# Tuning a nanobody against the quinol monooxygenase YgiN

The starting design is a 120-residue nanobody that lies across helices and strands of the quinol monooxygenase YgiN from Propionivibrio. All structures and binding outcomes here come from a prediction model, not from measurement.

Target: MIYVLARARVRPGCMPLALDCYRQLVPQVLAAEPGCLAYEPTADLDQGLANQEHAPDEILVVEQWRSLDDFHRHLQMPHCLAFRQQIKPYLSAGITVRILQGRLLPCHFPEESHASG

Starting nanobody: QVQLQESGGGLVQAGGSLRLSCAASGSISKFSELDWDRQAPGKQRELVATILSPDIILYADSVKGRFTISRDNAKNTVYLQMNSLKPEDTAVYYCNAQYVRSFRDAEEYWGQGTQVTVSS

Backbone model:
Amino acid sequence: MIYVLARARVRPGCMPLALDCYRQLVPQVLAAEPGCLAYEPTADLDQGLANQEHAPDEILVVEQWRSLDDFHRHLQMPHCLAFRQQIKPYLSAGITVRILQGRLLPCHFPEESHASG
Amino acid sequence: QVQLQESGGGLVQAGGSLRLSCAASGSISKFSELDWDRQAPGKQRELVATILSPDIILYADSVKGRFTISRDNAKNTVYLQMNSLKPEDTAVYYCNAQYVRSFRDAEEYWGQGTQVTVSS
């Protein structure tokens, strides 16, 4: 299981247009890619913390994949390729990624169940 | 910093061919994306063709089957072969590249453009 952070830097005035590209993409990823466990575009939520980094012109997609192979397949899916064409005019730089693996202690499972979307 | 320079534009009759070249002042093997964009008078710039890593090539629907993007890493050059040209292909063509140094440090490089004019 892996996590991905994908950073898109948005040109001035283009945030609604860039977000619309993601609004069209996300359902296609979730419907067509069973290896995708989470795929959520996020933006800054400024709380005024002294150690809070600010990036108001960015969309950061928080992703979770069952495997690295599932993520590599994702990059070549037709809906992802179409998305890259669609969003490019709204970005000021290429999308960058971090690919992350959990390094926490062995599982601690509380016996509480909550549905999460 | 990397500089990009396009060449190979000009006037051509409909149905003709042109090959655009984009010479880079540094290595192109490290770029995450190599693109050709175009802008016709009074229109927004559009992505025409892209190379995303060694095996991923994309084309706009309007040019599929007619245009071919390629690169020569040894010559630090990106090409756009344009066949079966139409008047609608008339535009300034721009080479551009995306360079990623780190997660928070990405840069976009653009050439000055080369004019392609397709007469009917």
């Amino acid at each position: 299981m892996i996590y991905v952070l994908a950073r898109a830097r948005v040109r001035p005035g283009c945030m609604p247009l860039a977000l619309d590209c993601y609004r069209q993409l996300v359902p296609q990823v979730l419907a067509a890619e069973p290896g995708c466990l989470a795929y959520e575009p996020t933006a800054d939520l400024d709380q005024g913390l002294a150690n809070q980094e600010h990036a108001p012109d960015e969309i950061l997609v928080v992703e979770q994949w069952r495997s690295l192979d599932d993520f590599h397949r994702h990059l070549q899916m037709p809906h992802c390729l179409a998305f890259r064409q669609q969003i490019k005019p709204y970005l000021s730089a290429g999308i960058t990624v971090r690919i992350l693996q959990g390094r926490l202690l062995p599982c601690h499972f509380p016996e509480e169940s909550h549905a999460s979307g | 910093q990397v500089q990009l320079q396009e060449s190979g534009g000009g006037l051509v009759q409909a149905g003709g061919s042109l090959r655009l070249s984009c010479a880079a002042s540094g290595s192109i093997s490290k770029f995450s994306e190599l693109d050709w964009d175009r802008q016709a008078p009074g229109k927004q710039r559009e992505l025409v063709a892209t190379i995303l890593s060694p095996d991923i090539i994309l084309y706009a629907d309007s040019v599929k089957g007619r245009f071919t993007i390629s690169r020569d890493n040894a010559k630090n050059t990106v090409y756009l072969q344009m066949n079966s040209l139409k008047p609608e292909d008339t535009a300034v063509y721009y080479c551009n590249a995306q360079y990623v140094r780190s997660f928070r440090d990405a840069e976009e490089y653009w050439g000055q453009g080369t004019q392609v004019t397709v007469s009917s």

Numbering is sequential along each chain, with no antibody scheme, and residues are the nanobody's unless marked as the target's.

On the helical side, E33 forms a salt bridge with target R84, while D35, D37 and N96 gather around target K88. Framework L47 rests against target Q85, and CDR2 residues L52, I56 and L58 meet target R84, Q76 and L81 respectively. CDR3 runs along the strands, where F103 sits among target L5, R7, L60, T96, V97 and R98. Each variant is compared with its parent, the best design up to that point.

## L52->N/I56->N/L58->V

The calculation strongly disfavors L52->N/I56->N/L58->V. The variant cannot be placed reliably, so its contacts are unknown. Two aliphatic side chains facing the helices become polar and another shrinks, which plausibly removes useful nonpolar surface.

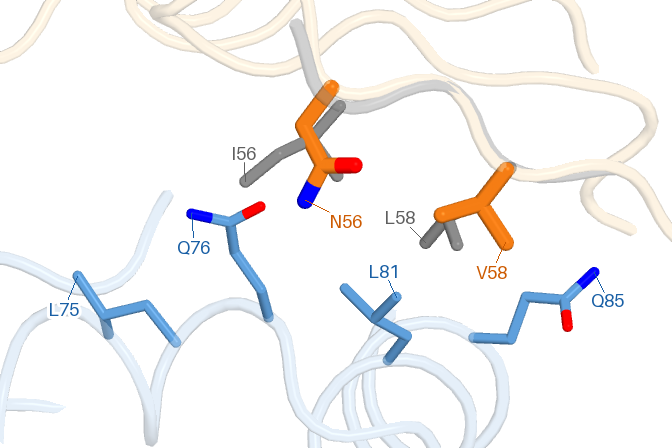
L58->V and I56->N are overlaid on the parent's pose near target L75, Q76 and L81, with old side chains gray, new ones orange and target residues blue. In every panel, a dashed line is a polar contact in that particular model; the text follows the consensus of the predictions, so the two can differ.

## A106->L

A106->L is predicted to be deleterious. The parent's alanine hydrogen bonds through its backbone to target R9, whereas the variant has no dependable binding geometry. Leucine offers the same backbone, so its bulk is the likely difficulty.

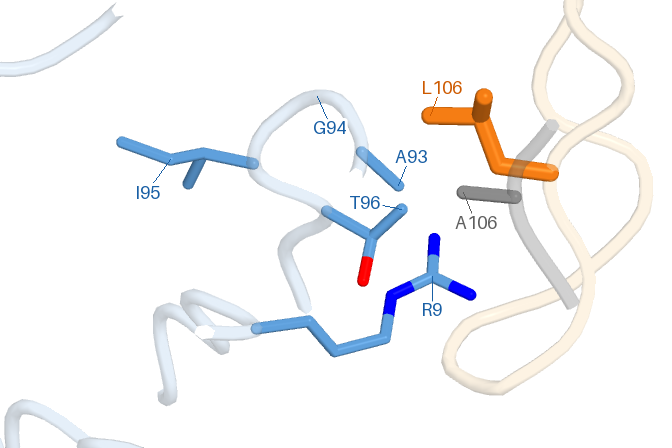
A106->L is shown beside target R9, A93 and T96.

## F103->A

With F103->A, the nanobody is predicted to bind much more weakly. Phenylalanine covers the strand patch around target L5, L60 and V97, and its backbone hydrogen bonds to target T96. With only a methyl group left, no convincing complex emerges, suggesting that the ring anchors CDR3.

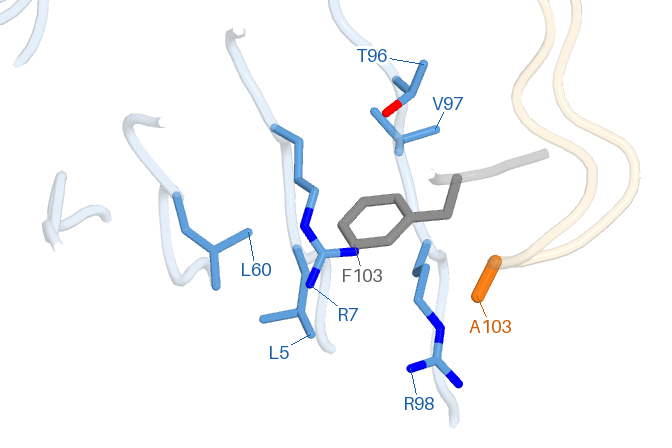
F103->A is shown among target L5, R7, L60 and V97.

## E108->S

E108->S is favored by the calculation and becomes the parent. Glutamate's salt bridge to target R11 gives way to a serine that just grazes target S92 and A93. These contacts do not readily explain the gain, though an exposed ion pair often contributes little, and a smaller residue may sit more easily beside this target loop.

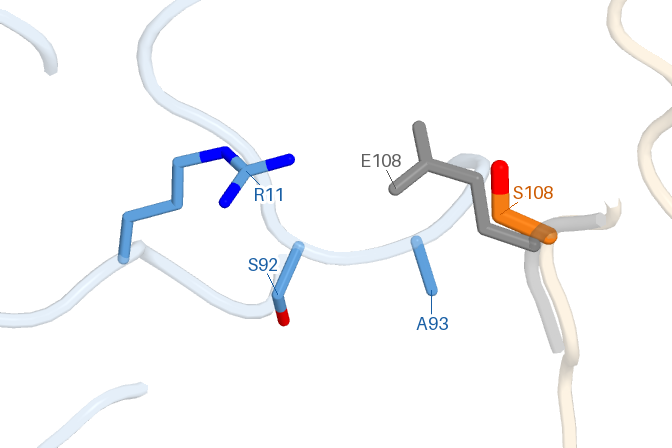
E108->S appears with target R11, S92 and A93.

## Q98->N/A106->V

Q98->N/A106->V is predicted to be beneficial, and both changes carry forward. The shorter amide at 98 keeps the hydrogen bond to the backbone of target G94, with less packing. Position 106 trades its backbone bond to target R9 for contact with target A93 and T96. Elsewhere, I56, R104 and S108 gain packing against target L75, R7 and A93 respectively. Valine may fill a space that leucine overfills, but neither change is tested alone.

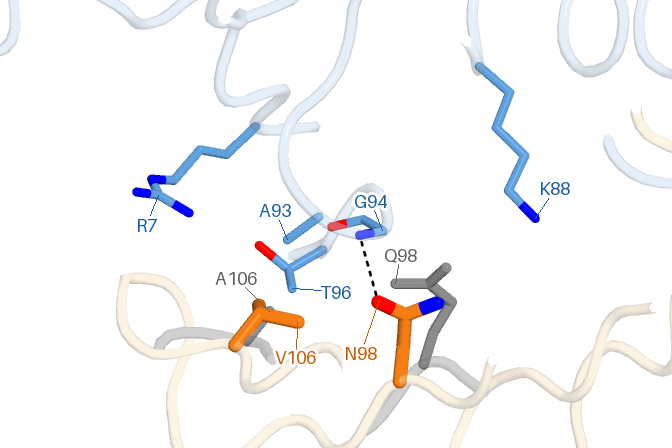
A106->V and Q98->N are shown near target A93, G94 and T96.

## D35->K/L58->E/V106->L

Much weaker binding is predicted for D35->K/L58->E/V106->L. Its placement is uncertain, but each change is suspect. Lysine replaces an acidic partner of target K88 with a like charge, glutamate brings charge toward nonpolar target L81, and leucine at 106 has already been disfavored against alanine.

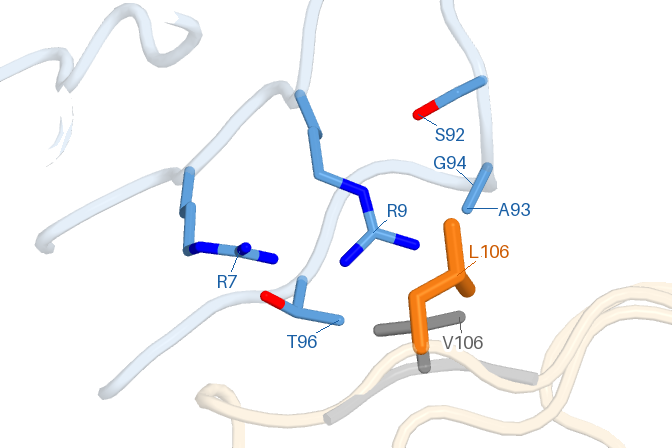
V106->L is overlaid on the parent's pose near target R9, A93 and T96.

## N96->E/F103->Y

N96->E/F103->Y is strongly disfavored by the calculation, which finds no trustworthy pose. Glutamate could in principle replace asparagine's hydrogen bond to target K88 with an ion pair, but it may crowd the negative charges of D35 and D37. Tyrosine meanwhile adds a hydroxyl at a partly nonpolar patch. Either could be responsible.

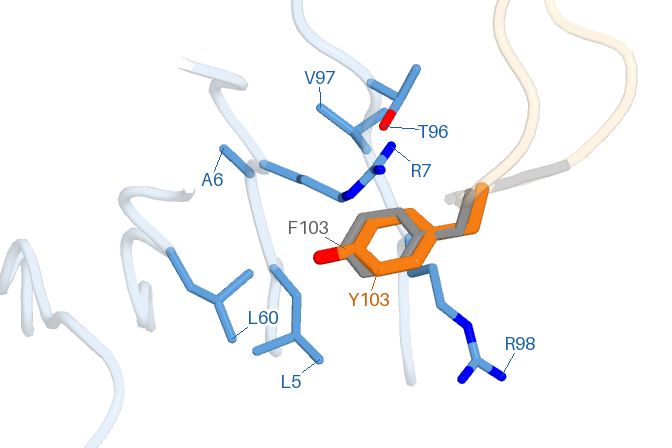
F103->Y is drawn with target L5, R7, L60 and V97.

## L52->I

L52->I is predicted to be neutral, so the parent keeps leucine. Both isomers lie against target R84, whose long side chain offers an aliphatic surface that apparently accepts either branching pattern.

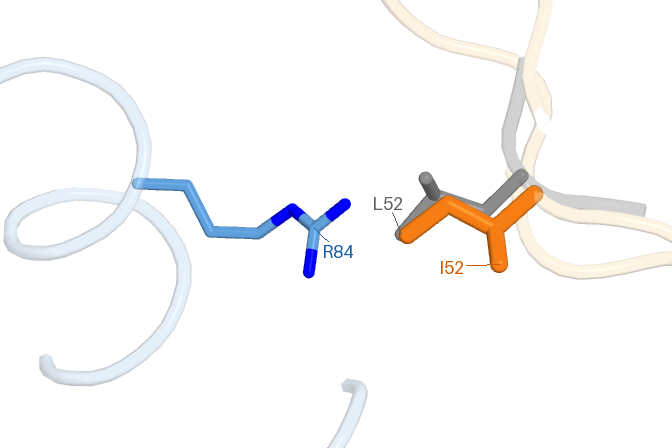
L52->I is shown next to target R84.

## F103->L/V106->N

F103->L/V106->N is predicted to be highly deleterious. Of the ring's former partners, leucine retains only target R98, and the backbone bond to target T96 disappears. R104 also loses its packing against target R7. N106 gives up target A93 but stays against target T96 and hydrogen bonds to target R9 and the backbone of target G94. The new polar contacts seem unable to repay the loss of the ring.

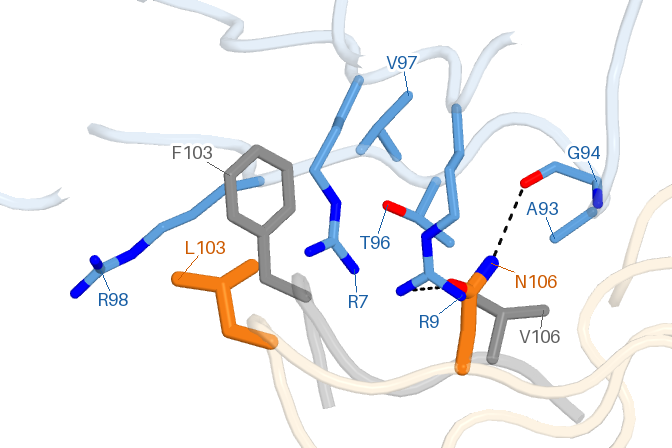
F103->L and V106->N appear with target R9, G94, T96 and R98.

## I56->V/L58->M/N98->T

The I56->V/L58->M/N98->T variant is predicted to bind far more weakly. Valine still reaches target Q76 but no longer target L75, while methionine maintains contact with target L81. Threonine loses the hydrogen bond to target G94, and S108 loses its packing against target A93. These modest-looking changes may add up because reach matters at 56 and 98.

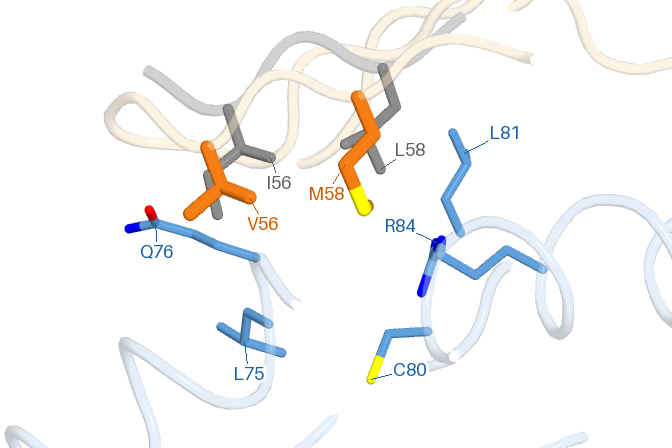
L58->M and I56->V are shown by target L75, Q76 and L81.

## E33->Q/N96->W/S102->Q

The calculation heavily disfavors E33->Q/N96->W/S102->Q. Without a reliable complex, the parent's contacts are the only guide. Q33 lacks the charge that pairs with target R84, and tryptophan puts a large ring where a small amide bonds to target K88. S102 has no consistent target contact, making it a less obvious cause.

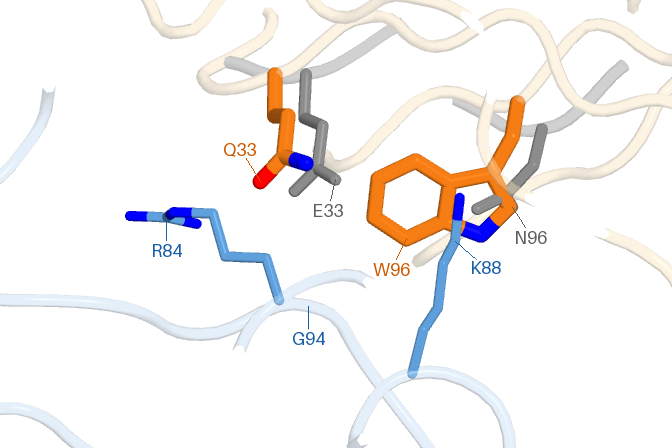
N96->W and E33->Q are drawn near target R84 and K88.

## I56->R/F103->R/R104->K

I56->R/F103->R/R104->K is predicted to be severely deleterious, and no clear binding mode results. Arginine replaces hydrophobic residues on both the helical and strand sides, and at 103 it could be repelled by target R7 and R98. Lysine keeps the charge at 104 but may not reproduce the parent's salt bridges to target E53 and E58.

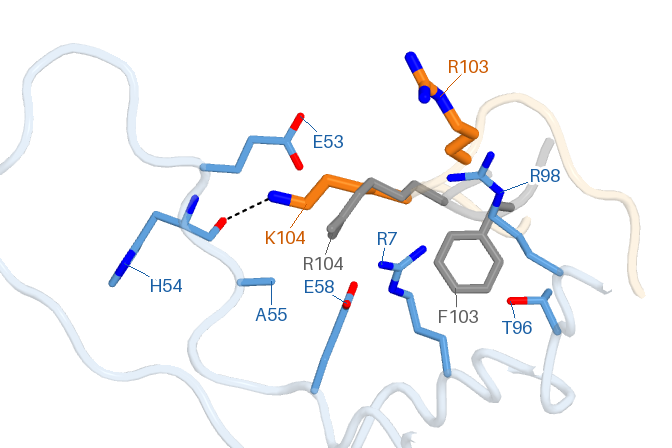
F103->R and R104->K appear among target R7, E53, E58 and R98.

## L52->D/N96->F/V100->F

L52->D/N96->F/V100->F is predicted to bind much more weakly. Its pose is unresolved. Aspartate might pair with target R84 but sacrifices leucine's packing, F96 has no side-chain group to hydrogen bond with target K88, and F100 may be too large where valine meets target T96.

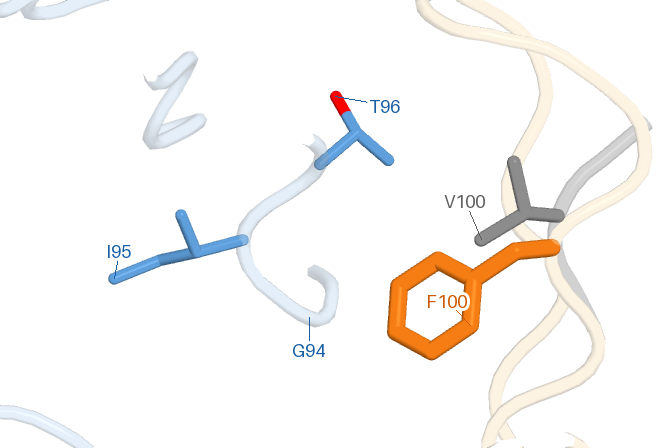
V100->F is shown beside target G94, I95 and T96.

## Y59->H

Y59->H is predicted to bind more tightly and is carried forward. Tyrosine and histidine both only brush target L81, so direct contacts do not explain the improvement.

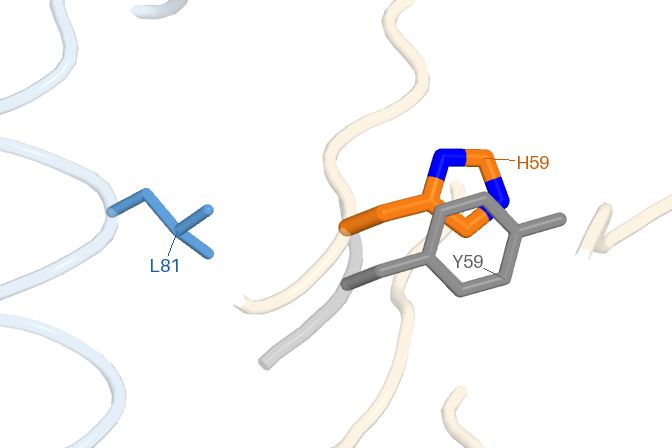
Y59->H is drawn with target L81.

## L52->I with H59 present

On the new parent, L52->I is again predicted to be neutral and is not kept. Contact with target R84 persists, and R104 picks up a backbone hydrogen bond to target R7. An extra modelled bond does not necessarily improve the design as a whole.

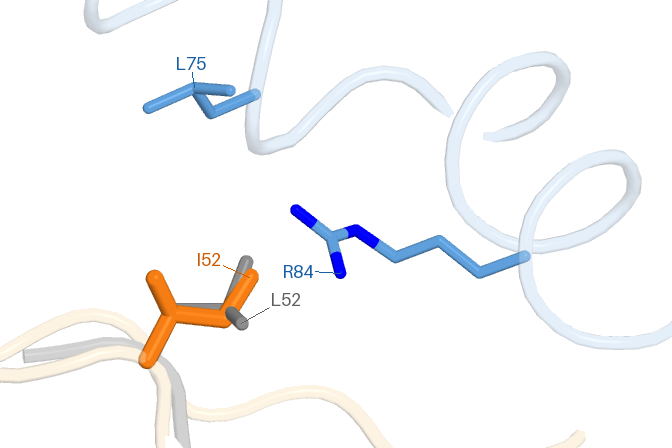
L52->I appears near target L75 and R84.

## L58->I/N98->Q

L58->I/N98->Q is strongly disfavored by the calculation. Isoleucine still meets target L81, and glutamine both hydrogen bonds to and rests against target G94. S108 loses its packing against target A93, which seems little for so large an effect. That contact also disappears in the variant containing T98, hinting that asparagine helps seat CDR3, although both variants alter 58 too.

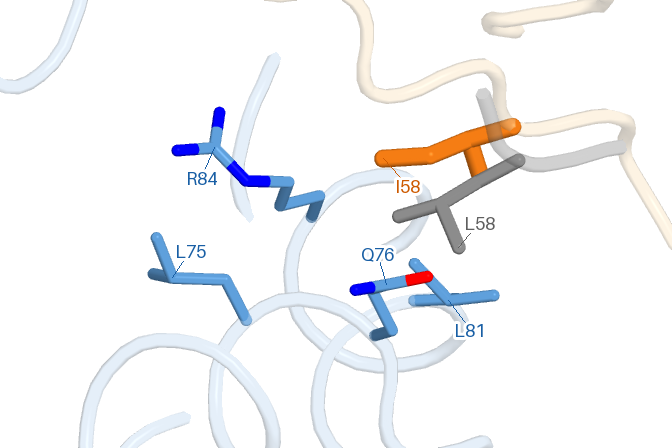
L58->I is shown among target L75, Q76, L81 and R84.

## K30->R/Y99->L/V100->A

The calculation favors K30->R/Y99->L/V100->A, which becomes the parent. Positions 30 and 99 make no lasting target contact before or after. Alanine at 100 gives up most of valine's contact with target T96, while V106 gains a backbone hydrogen bond to target R9. CDR3 may settle differently, but the benefit cannot be assigned to any one change.

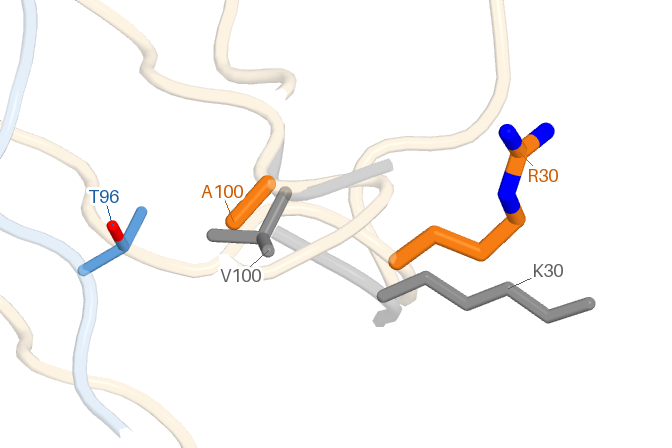
V100->A and K30->R are drawn with target T96.

## F103->Y

On its own, F103->Y is predicted to be deleterious, so phenylalanine stays. Tyrosine preserves the backbone bond to target T96 and most of the packing, but loses target L60. Its hydroxyl probably suits this nonpolar spot poorly. The penalty is smaller than for N96->E/F103->Y, suggesting that N96->E contributes there, though the parents differ.

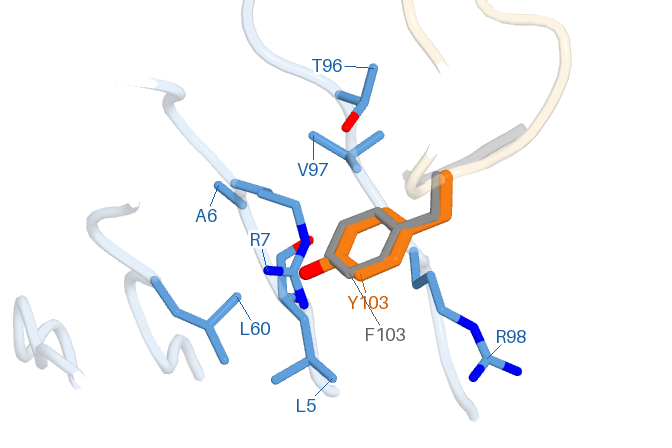
F103->Y is shown among target L5, R7, L60, T96 and R98.

## The resulting design and what YgiN wants

The best design carries K30->R/Y59->H/Q98->N/Y99->L/V100->A/A106->V/E108->S. The calculation strongly favors it over the start and models its interface with confidence.

Final nanobody: QVQLQESGGGLVQAGGSLRLSCAASGSISRFSELDWDRQAPGKQRELVATILSPDIILHADSVKGRFTISRDNAKNTVYLQMNSLKPEDTAVYYCNANLARSFRDVESYWGQGTQVTVSS

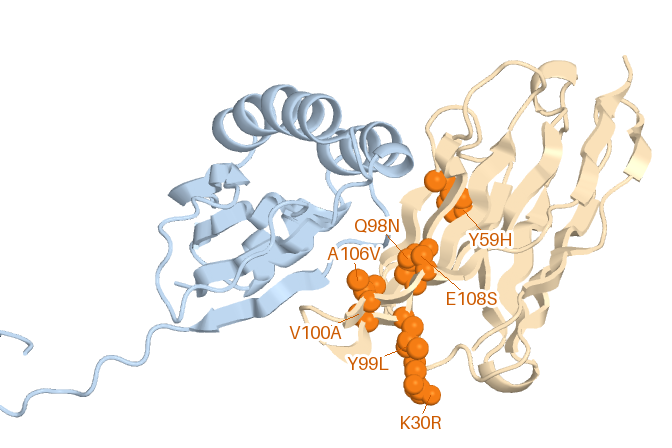
The final complex is shown with the target pale blue, the nanobody pale orange and side chains that differ from the start as orange spheres.

On the target's strands, the predictions favor phenylalanine at 103 against target L5, L60, V97 and their neighbors. This is the best-supported preference, since alanine and tyrosine are each disfavored alone. Nearby they favor compact residues: N98 bonding to the backbone of target G94, V106 against target A93 and T96, and S108 beside target A93. Alanine is accommodated at 100, and R104 pairs with target E53.

On the helices, the favored designs answer positive charge with acidic and polar groups: E33 for target R84, and D35, D37 and N96 for target K88, which W110 also contacts. Aliphatic L47, L52, I56 and L58 cover the adjacent surface, with isoleucine equally acceptable at 52. Most evidence on this side comes from combined changes, so individual requirements are less certain.

The predictions argue against replacing the ring at 103 or putting leucine at 106. More tentatively, they also disfavor polar or charged replacements at 52, 56 and 58, bulky rings at 96, and loss of the acids that face target R84 and K88.